A mostly greasy site with charged edges poses a problem of fit: a binder must cover the hydrocarbon without burying a charge or stranding a polar group. Here the site belongs to molybdenum cofactor guanylyltransferase from Pseudomonadota, and the binder is a nanobody. All structures and outcomes are computed, and none has been checked by experiment.

Target: MNSRRKLPVTAVILAGGRATRMGGTDKGLVELCGRPMIEHVLAALEPQVEHMVINANRNLERYAAFGRPVVTDADGAFLGPLAGLSAGLGAATTDLVLTVPCDCPLLVPDLAHRLHAAMQQQDAEIAVPFDGERLQPVFALVQRKLADSLAAYLAAGDRKIDLWFARHRLARVDFSDCPENFVNVNDPAERSALEARLMAGDPGA

Starting nanobody: QVQLQESGGGLVQAGGSLRLSCAASGSISRISAMGWYRQAPGKQREFVAISYYAIILYAGSVKGRFTISRDNAKNTVYLQMNSLEPEDTAVYYCNVKLGKTSYWGQGTQVTVSA

The predicted pose of the binder on its target:
């Protein structure tokens, strides 16, 4: 099937969150099933996109060791996930950029293809999944040509991702069939429980 | 209905290699997990390896020697078994998860001679 080819997209794995900048736990580096969280995300995206970069603002040497370029947010200004998107738009050589959180290890294998197809069908500049209850704006496929629009938005002091999206043609893409795509695996009990369920071979949970 | 076809088992000398495969067919929606379990004579079935989305997990006894991989286009999971030891002798079962339902293969015999 044509949807199984890697897309000419640069994925930006967002590992530069507020907690990391303030000395908190670096979610991308906590282990799940014996591997850093971000490795699961990278492995999930590898067959879907031609390029990947890691957006991080601390632990840069550790992130570089995963074998992908590391991009930081613009000079000293941590501004949420839009800052990571802006850094990614600046680093990308592809016409499309896909942002993904570093702590969602259950990404579906057709994530990029579904967003891309909807972007084309709806003639949209941004495609964002809808999980059945709300939009998931951190999983955005964005045309690189919007880089100047985002830079101006951030320079004006604006930070709200949904308000920036509203300035552009947006596709809401139905992902209600795979809510697991959006699950953050954040706390140690959840990680241990997942490992135990996988080893047991039981259905569900 | 989902049918699982395992293959690749057999007899091998210690230190040797085998590659198991398991193809899923039938009424298949999104497969969340594909994995391998084994049962030696007189023992309980035990976990060997699983691929759950992109997460890969191995039993400690096989880590570094066995490699699991998936071909999602063919709904097929593989187990490359290297540096085989006699204690790896068992019937190897494929397991596939579709939503909340789990399917098991009939098993393929792996025998490792000293």
């Amino acid at each position: 099937m044509n949807s199984r080819r890697k897309l000419p997209v640069t994925a930006v794995i967002l590992a530069g969150g507020r907690a990391t900048r303030m000395g908190g736990t670096d979610k991308g580096l906590v282990e799940l099933c014996g591997r850093p969280m971000i490795e699961h995300v990278l492995a999930a995206l590898e067959p879907q996109v031609e390029h990947m970069v890691i957006n991080a603002n601390r632990n840069l040497e550790r992130y570089a060791a995963f074998g992908r370029p590391v991009v930081t947010d613009a000079d000293g200004a941590f501004l949420g996930p839009l800052a990571g998107l802006s850094a990614g738009l600046g680093a990308a050589t592809t016409d499309l950029v896909l942002t993904v959180p570093c702590d969602c290890p259950l990404l579906v294998p057709d994530l990029a293809h579904r967003l891309h197809a909807a972007m084309q069908q709806q003639d949209a500049e941004i495609a964002v999944p809808f999980d059945g209850e709300r939009l998931q704006p951190v999983f955005a496929l964005v045309q690189r040509k919007l880089a100047d629009s985002l830079a101006a938005y951030l320079a004006a002091g604006d930070r709200k991702i949904d308000l920036w999206f509203a300035r552009h043609r947006l596709a809401r893409v139905d992902f209600s069939d795979c809510p697991e795509n959006f699950v953050n695996v954040n706390d140690p009990a959840e990680r241990s429980a997942l490992e135990a369920r996988l080893m047991a071979g039981d259905p569900g949970a | 209905q989902v049918q699982l076809q395992e293959s690749g088992g057999g007899l091998v000398q210690a230190g040797g290699s085998l590659r198991l495969s398991c193809a899923a067919s039938g009424s298949i929606s999104r497969i969340s997990a594909m994995g391998w379990y084994r049962q030696a004579p007189g023992k309980q079935r035990e976990f060997v390896a699983i691929s759950y989305y992109a997460i890969i997990l191995y039993a400690g006894s096989v880590k570094g020697r066995f490699t699991i991989s998936r071909d999602n286009a063919k709904n097929t999971v593989y187990l490359q078994m290297n540096s085989l030891e006699p204690e790896d002798t068992a019937v190897y079962y494929c397991n596939v998860k579709l939503g909340k339902t789990s399917y098991w293969g009939q098993g393929t015999q792996v025998t490792v001679s000293a």

Numbering runs sequentially along each chain, not by an antibody scheme. Every swap is in the nanobody, and each step is compared with the template, the best design so far.

## Step 1: Y52V and A54P

In CDR2, Y52 rests on target L106, L194 and L198, and A54 on target A43 and A44. Does the Y52V, A54P variant bind less or more avidly than the template?

Prediction: Far less avidly. No reliable pose emerges. Valine shortens the reach and proline constrains the backbone, so either could be responsible.

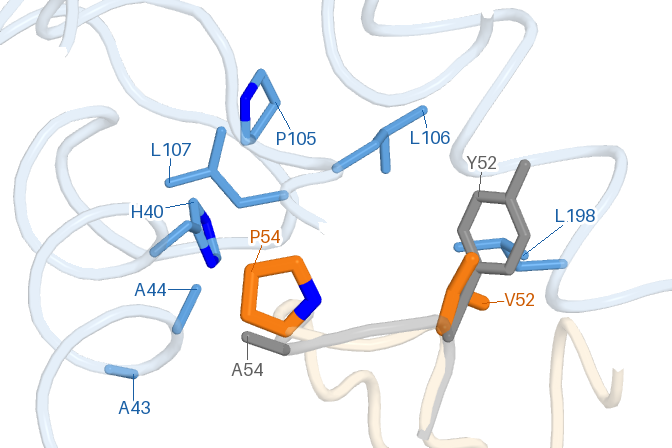
Y52V and A54P overlaid on the earlier pose near target A43, A44, L106 and L198, with old side chains gray, new ones orange and target residues blue. Throughout, dashed lines are the polar contacts of just the one model drawn; a bond that most other predictions lack is treated as absent in the text.

## Step 2: I55T

I55, in CDR2, sits against target L32, C33, H40 and P105. Is binding gained or reduced with I55T?

Prediction: Reduced. Threonine touches target H40 and L106 and hydrogen-bonds to the P105 backbone, but leaves L32 and C33. The bond apparently cannot repay the lost nonpolar contact.

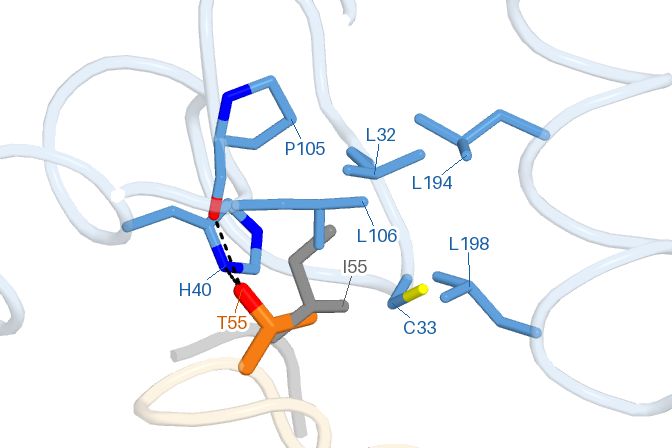
I55T among target L32, C33, H40 and P105.

## Step 3: Y53I and K97R

Y53, in CDR2, lies on target L106 and E180 and hydrogen-bonds to the latter; K97, in CDR3, touches target G201. Could Y53I with K97R cost the binder some grip?

Prediction: Yes, the grip loosens. I53 keeps only target L106, while R97 keeps G201 and bonds to the L198 backbone. Losing E180 is a plausible cause, though the swaps are not separated.

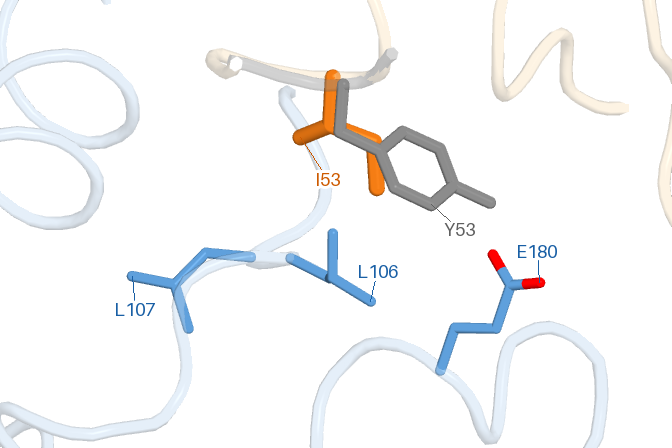
Y53I beside target L106, L107 and E180.

## Step 4: Y52W

Y52 lies against target L106, L194 and L198. Which way does affinity move with Y52W?

Prediction: Sharply downward. The model cannot place the binder with confidence, perhaps because tryptophan's double ring is too broad for this space.

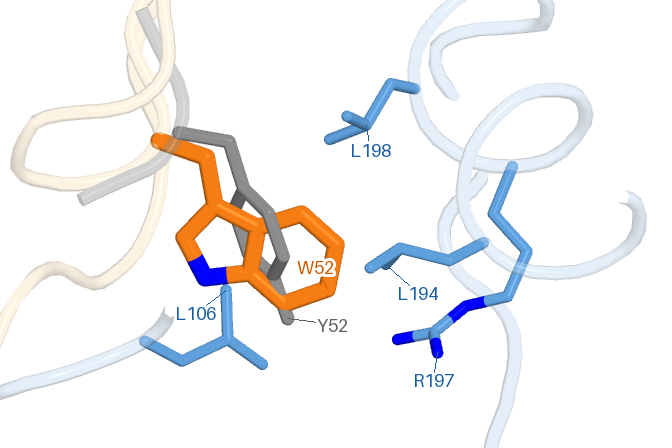
Y52W near target L106, L194 and L198.

## Step 5: I55V

I55 contacts target L32, C33, H40 and P105. Claim: the I55V variant and the template bind about equally. True or false?

Prediction: True. Valine keeps the same partners, so isoleucine's extra carbon seems to add little. Valine also resembles threonine in shape, suggesting that polarity was the trouble in step 2. The template keeps I55.

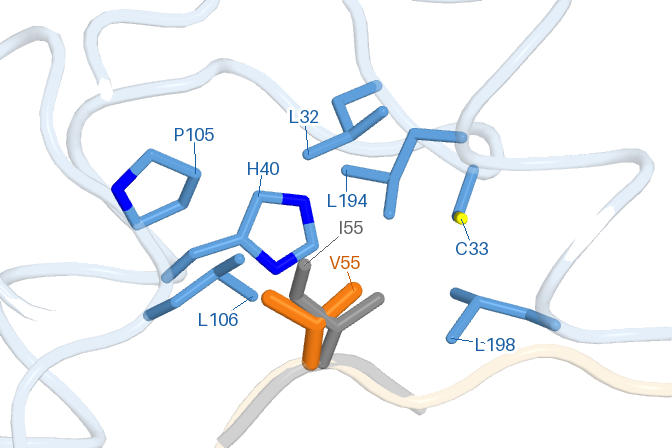
I55V among target L32, C33, H40 and P105.

## Step 6: I55L

Isoleucine, branched next to the backbone, still meets target L32, C33, H40 and P105. What happens to binding with I55L?

Prediction: It likely goes up. Leucine gives up target P105 but reaches L106, L194 and L198 while holding L32, C33 and H40. Branching farther out probably lets it span both sides of this nonpolar patch. I55L joins the template.

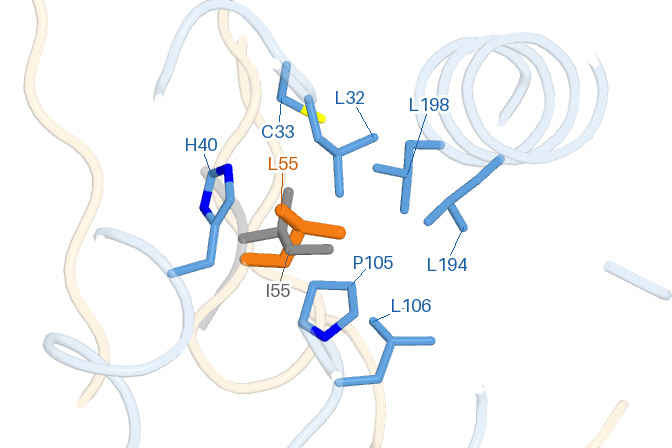
I55L with target L32, C33, H40, L106, L194 and L198.

## Step 7: Y52K and K100R

Y52 now touches target L106 and L198, and K100, in CDR3, only grazes target G204. Does the Y52K, K100R variant bind less or more avidly?

Prediction: Much less avidly, with no dependable pose. Replacing a ring with a flexible, charged chain beside leucines is the likelier cause, but K100R is not tested alone.

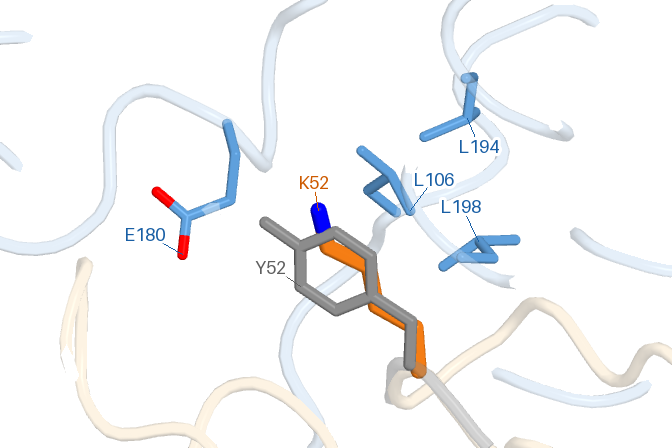
Y52K overlaid on the earlier pose near target L106, E180 and L198.

## Step 8: K97Y

In the current template, K97 touches target A205, at the end of the chain. Is binding gained or reduced with K97Y?

Prediction: Gained. Tyrosine lies along target G201, D202 and P203 and hydrogen-bonds to the D202 backbone. Glycine and proline offer exposed surface that probably suits a flat ring. K97Y is carried forward.

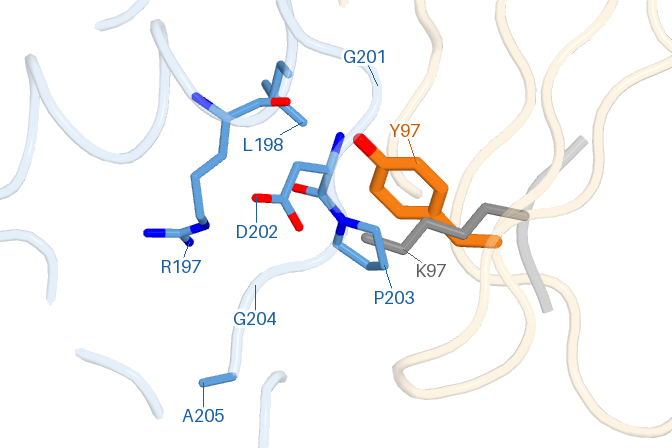
K97Y along target G201, D202, P203 and A205.

## Step 9: I50W

I50, in CDR2, presses on target L198. Could I50W weaken the binder's hold?

Prediction: Yes, severely. No convincing complex forms in the model. Tryptophan is hydrophobic too, but there may be no room for its rings.

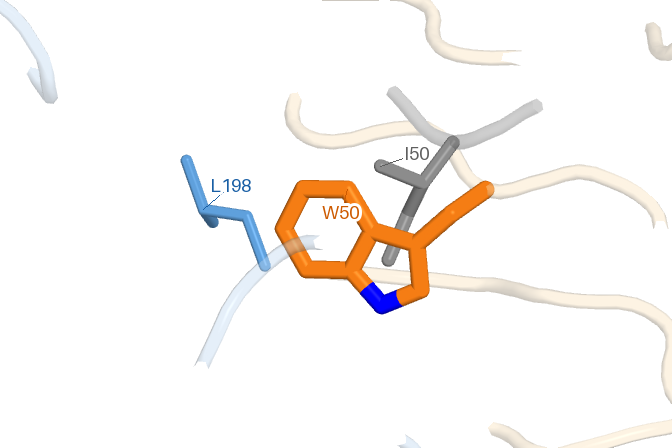
I50W beside target L198.

## Step 10: Y52L

The Y52 ring covers target L106 and L198. In which direction does affinity move with Y52L?

Prediction: Downward. Leucine keeps both partners, although the binder's Y53 slips off target L107. The contacts explain little here; the ring may fill the space better or brace its neighbour.

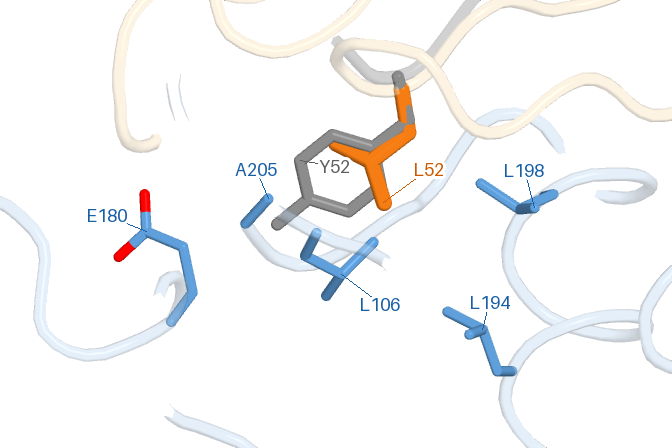
Y52L near target L106, L194 and L198.

## Step 11: Y52I

Y52 again starts on target L106 and L198. Claim: the Y52I variant binds about as well as the template. True or false?

Prediction: False; it binds far worse, and its placement is uncertain. Since leucine at least held a pose, branching beside the backbone may fit poorly here, which would also agree with valine in step 1.

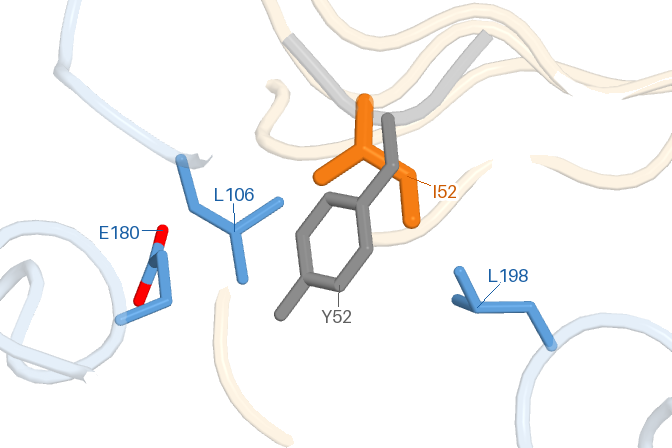
Y52I near target L106, E180 and L198.

## Step 12: L55R

L55 nestles among target L32, C33, H40, L106 and L194. What happens to binding with L55R?

Prediction: It likely falls steeply. The model settles on no trustworthy pose. A long, charged side chain presumably suits this largely nonpolar spot even less than threonine does.

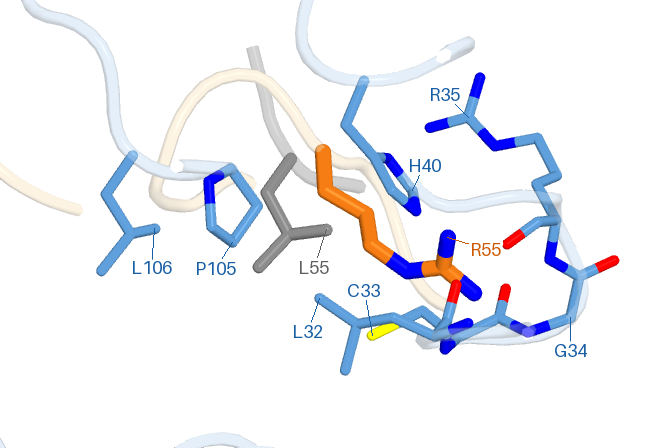
L55R overlaid on the earlier pose near target L32, C33, R35 and H40.

## Step 13: Y52K and L55T

Y52 and L55 share target L106; Y52 also touches L198, and L55 touches L32, C33, H40 and L194. Does the Y52K, L55T variant bind less or more avidly?

Prediction: Far less avidly, with no credible pose. Both swaps put polar groups against greasy surface, and their shares of the loss are unknown.

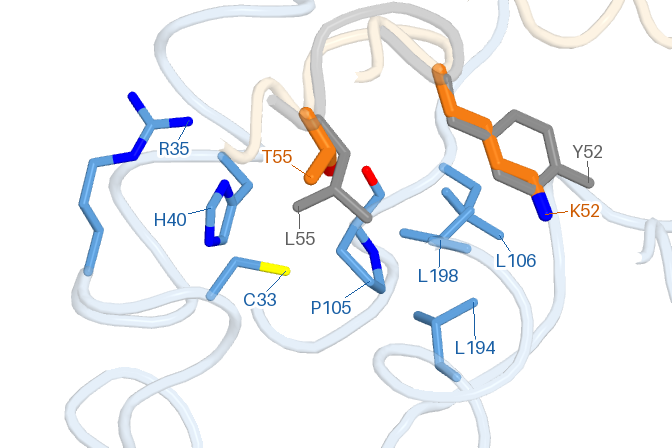
Y52K and L55T overlaid on the earlier pose near target C33, H40, L106 and L198.

## Step 14: S102E

S102, in CDR3, rests against target P203. Is binding gained or reduced with S102E?

Prediction: Greatly reduced. The binder finds no clear position. Glutamate may crowd the proline or be repelled by target D202, though without a pose both are guesses.

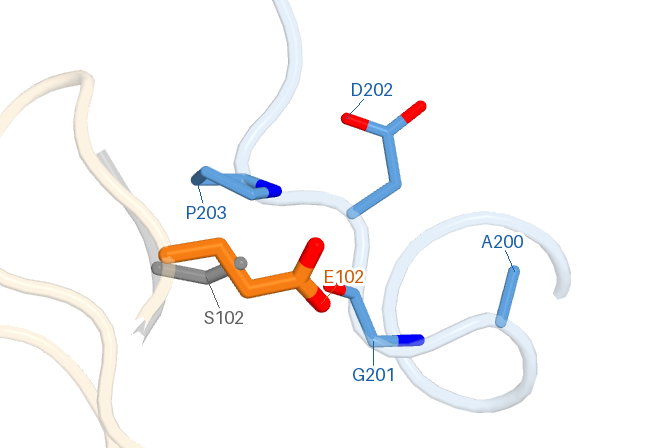
S102E overlaid on the earlier pose near target G201, D202 and P203.

## Step 15: Y52R and Y97R

Y52 touches target L106 and L198, while Y97 lines target G201 to P203 and bonds to the D202 backbone. Could Y52R with Y97R cost some grip?

Prediction: Yes, the grip loosens. R52 keeps both leucines and forms a salt bridge with target E180, and R97 bonds to the backbone of target R197, L198 and A200. However, the binder's Y53 loses its packing against target L106, L107 and E180. The new polar links apparently fail to replace the ring contacts, though neither swap can be blamed alone.

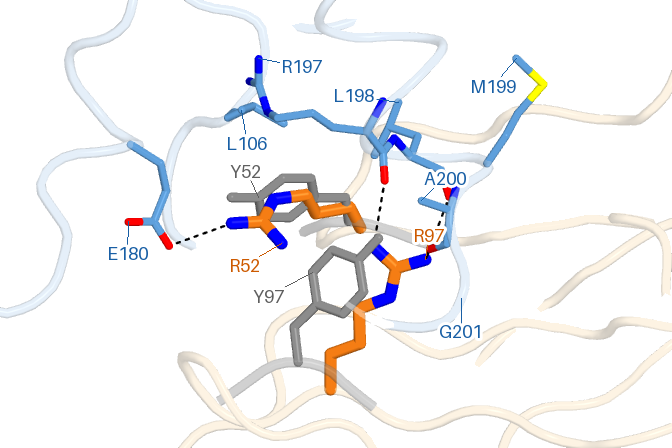
Y52R and Y97R with target L106, E180, R197, L198 and A200.

## Step 16: Y53S and N95P

Y53 now spans target L106 to P109 and hydrogen-bonds to E180; N95, in CDR3, just brushes target G201. Which way does affinity move with Y53S and N95P?

Prediction: Steeply downward, leaving no reliable pose. Serine cannot cover what tyrosine does, and proline may distort the base of CDR3. Either might be enough.

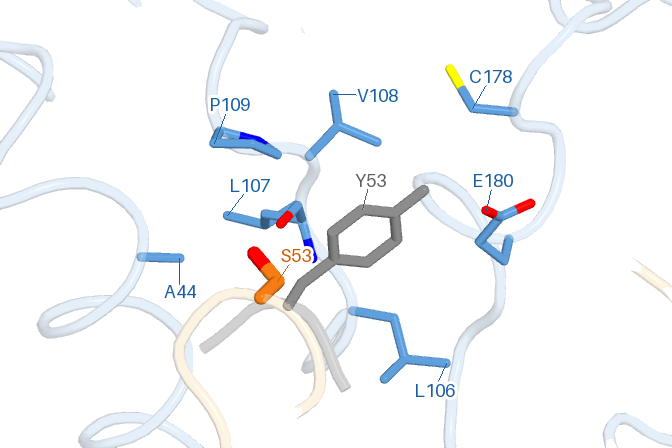
Y53S overlaid on the earlier pose near target L106, L107, P109 and E180.

## Step 17: I50F

I50 has target L198 as its partner. Claim: the I50F variant and the template bind about equally. True or false?

Prediction: False; the variant binds much worse and cannot be placed confidently. Taken with I50W, this suggests a space too tight for an aromatic ring.

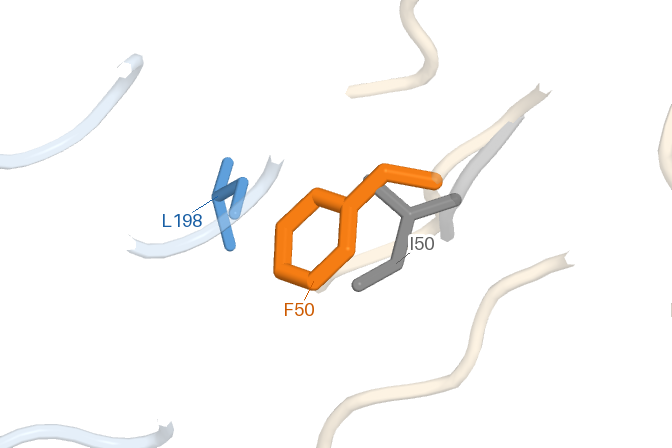
I50F overlaid on the earlier pose beside target L198.

## Step 18: N95Y and L98T

In CDR3, N95 only skims target G201, and L98 makes no lasting contact. What happens to binding with N95Y and L98T?

Prediction: It likely goes up. Y95 lies on target G201 and P203 and hydrogen-bonds to the G201 backbone, while T98 has no steady partner. The contacts point to tyrosine, but an indirect effect of L98T cannot be excluded. Both swaps enter the template.

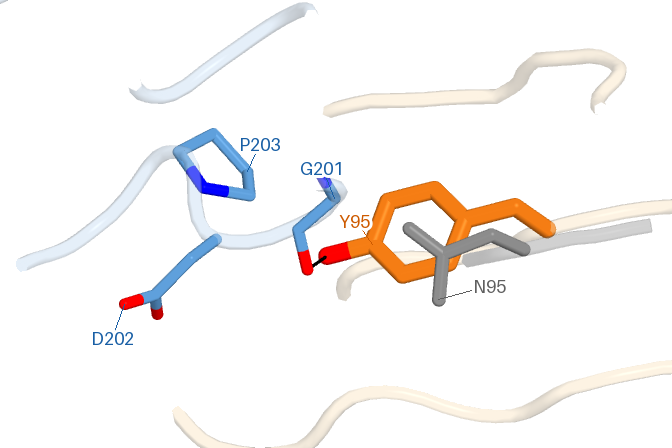
N95Y beside target G201, D202 and P203.

## What the target asks for

The best design carries I55L, N95Y, K97Y and L98T. It is predicted to bind far better than the starting nanobody, with a confidently modelled interface.

Final nanobody: QVQLQESGGGLVQAGGSLRLSCAASGSISRISAMGWYRQAPGKQREFVAISYYALILYAGSVKGRFTISRDNAKNTVYLQMNSLEPEDTAVYYCYVYTGKTSYWGQGTQVTVSA

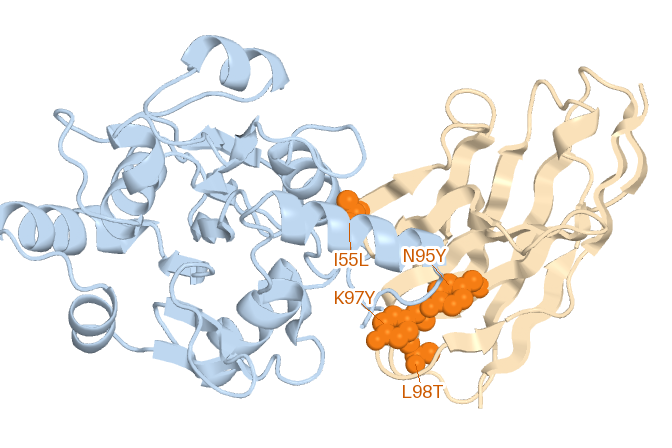
The final complex, with the target pale blue, the binder pale orange and the changed side chains as orange spheres.

The predictions favor closely fitted, uncharged side chains in CDR2. Position 55 does best with leucine, against target L32, C33, H40, L106 and L194. Position 50 favors isoleucine over aromatic rings beside target L198. At 52, no replacement tried matches tyrosine against target L106 and L198. Y53 covers target L106 to P109 and bonds to E180, and appears worth keeping, though it is only changed in paired swaps.

In CDR3, the predictions favor tyrosine at 97 and probably at 95, lying along the target's tail from G201 to G204. The binder's unchanged Y37, F47 and L57 add support around target L198, with Y37 hydrogen-bonding to the backbone there.

They argue against polar or charged groups at 55, aromatic bulk at 50, glutamate at 102, and giving up well-seated tyrosines. In these models, a new hydrogen bond or salt bridge is a poor trade when nonpolar packing is lost along with it.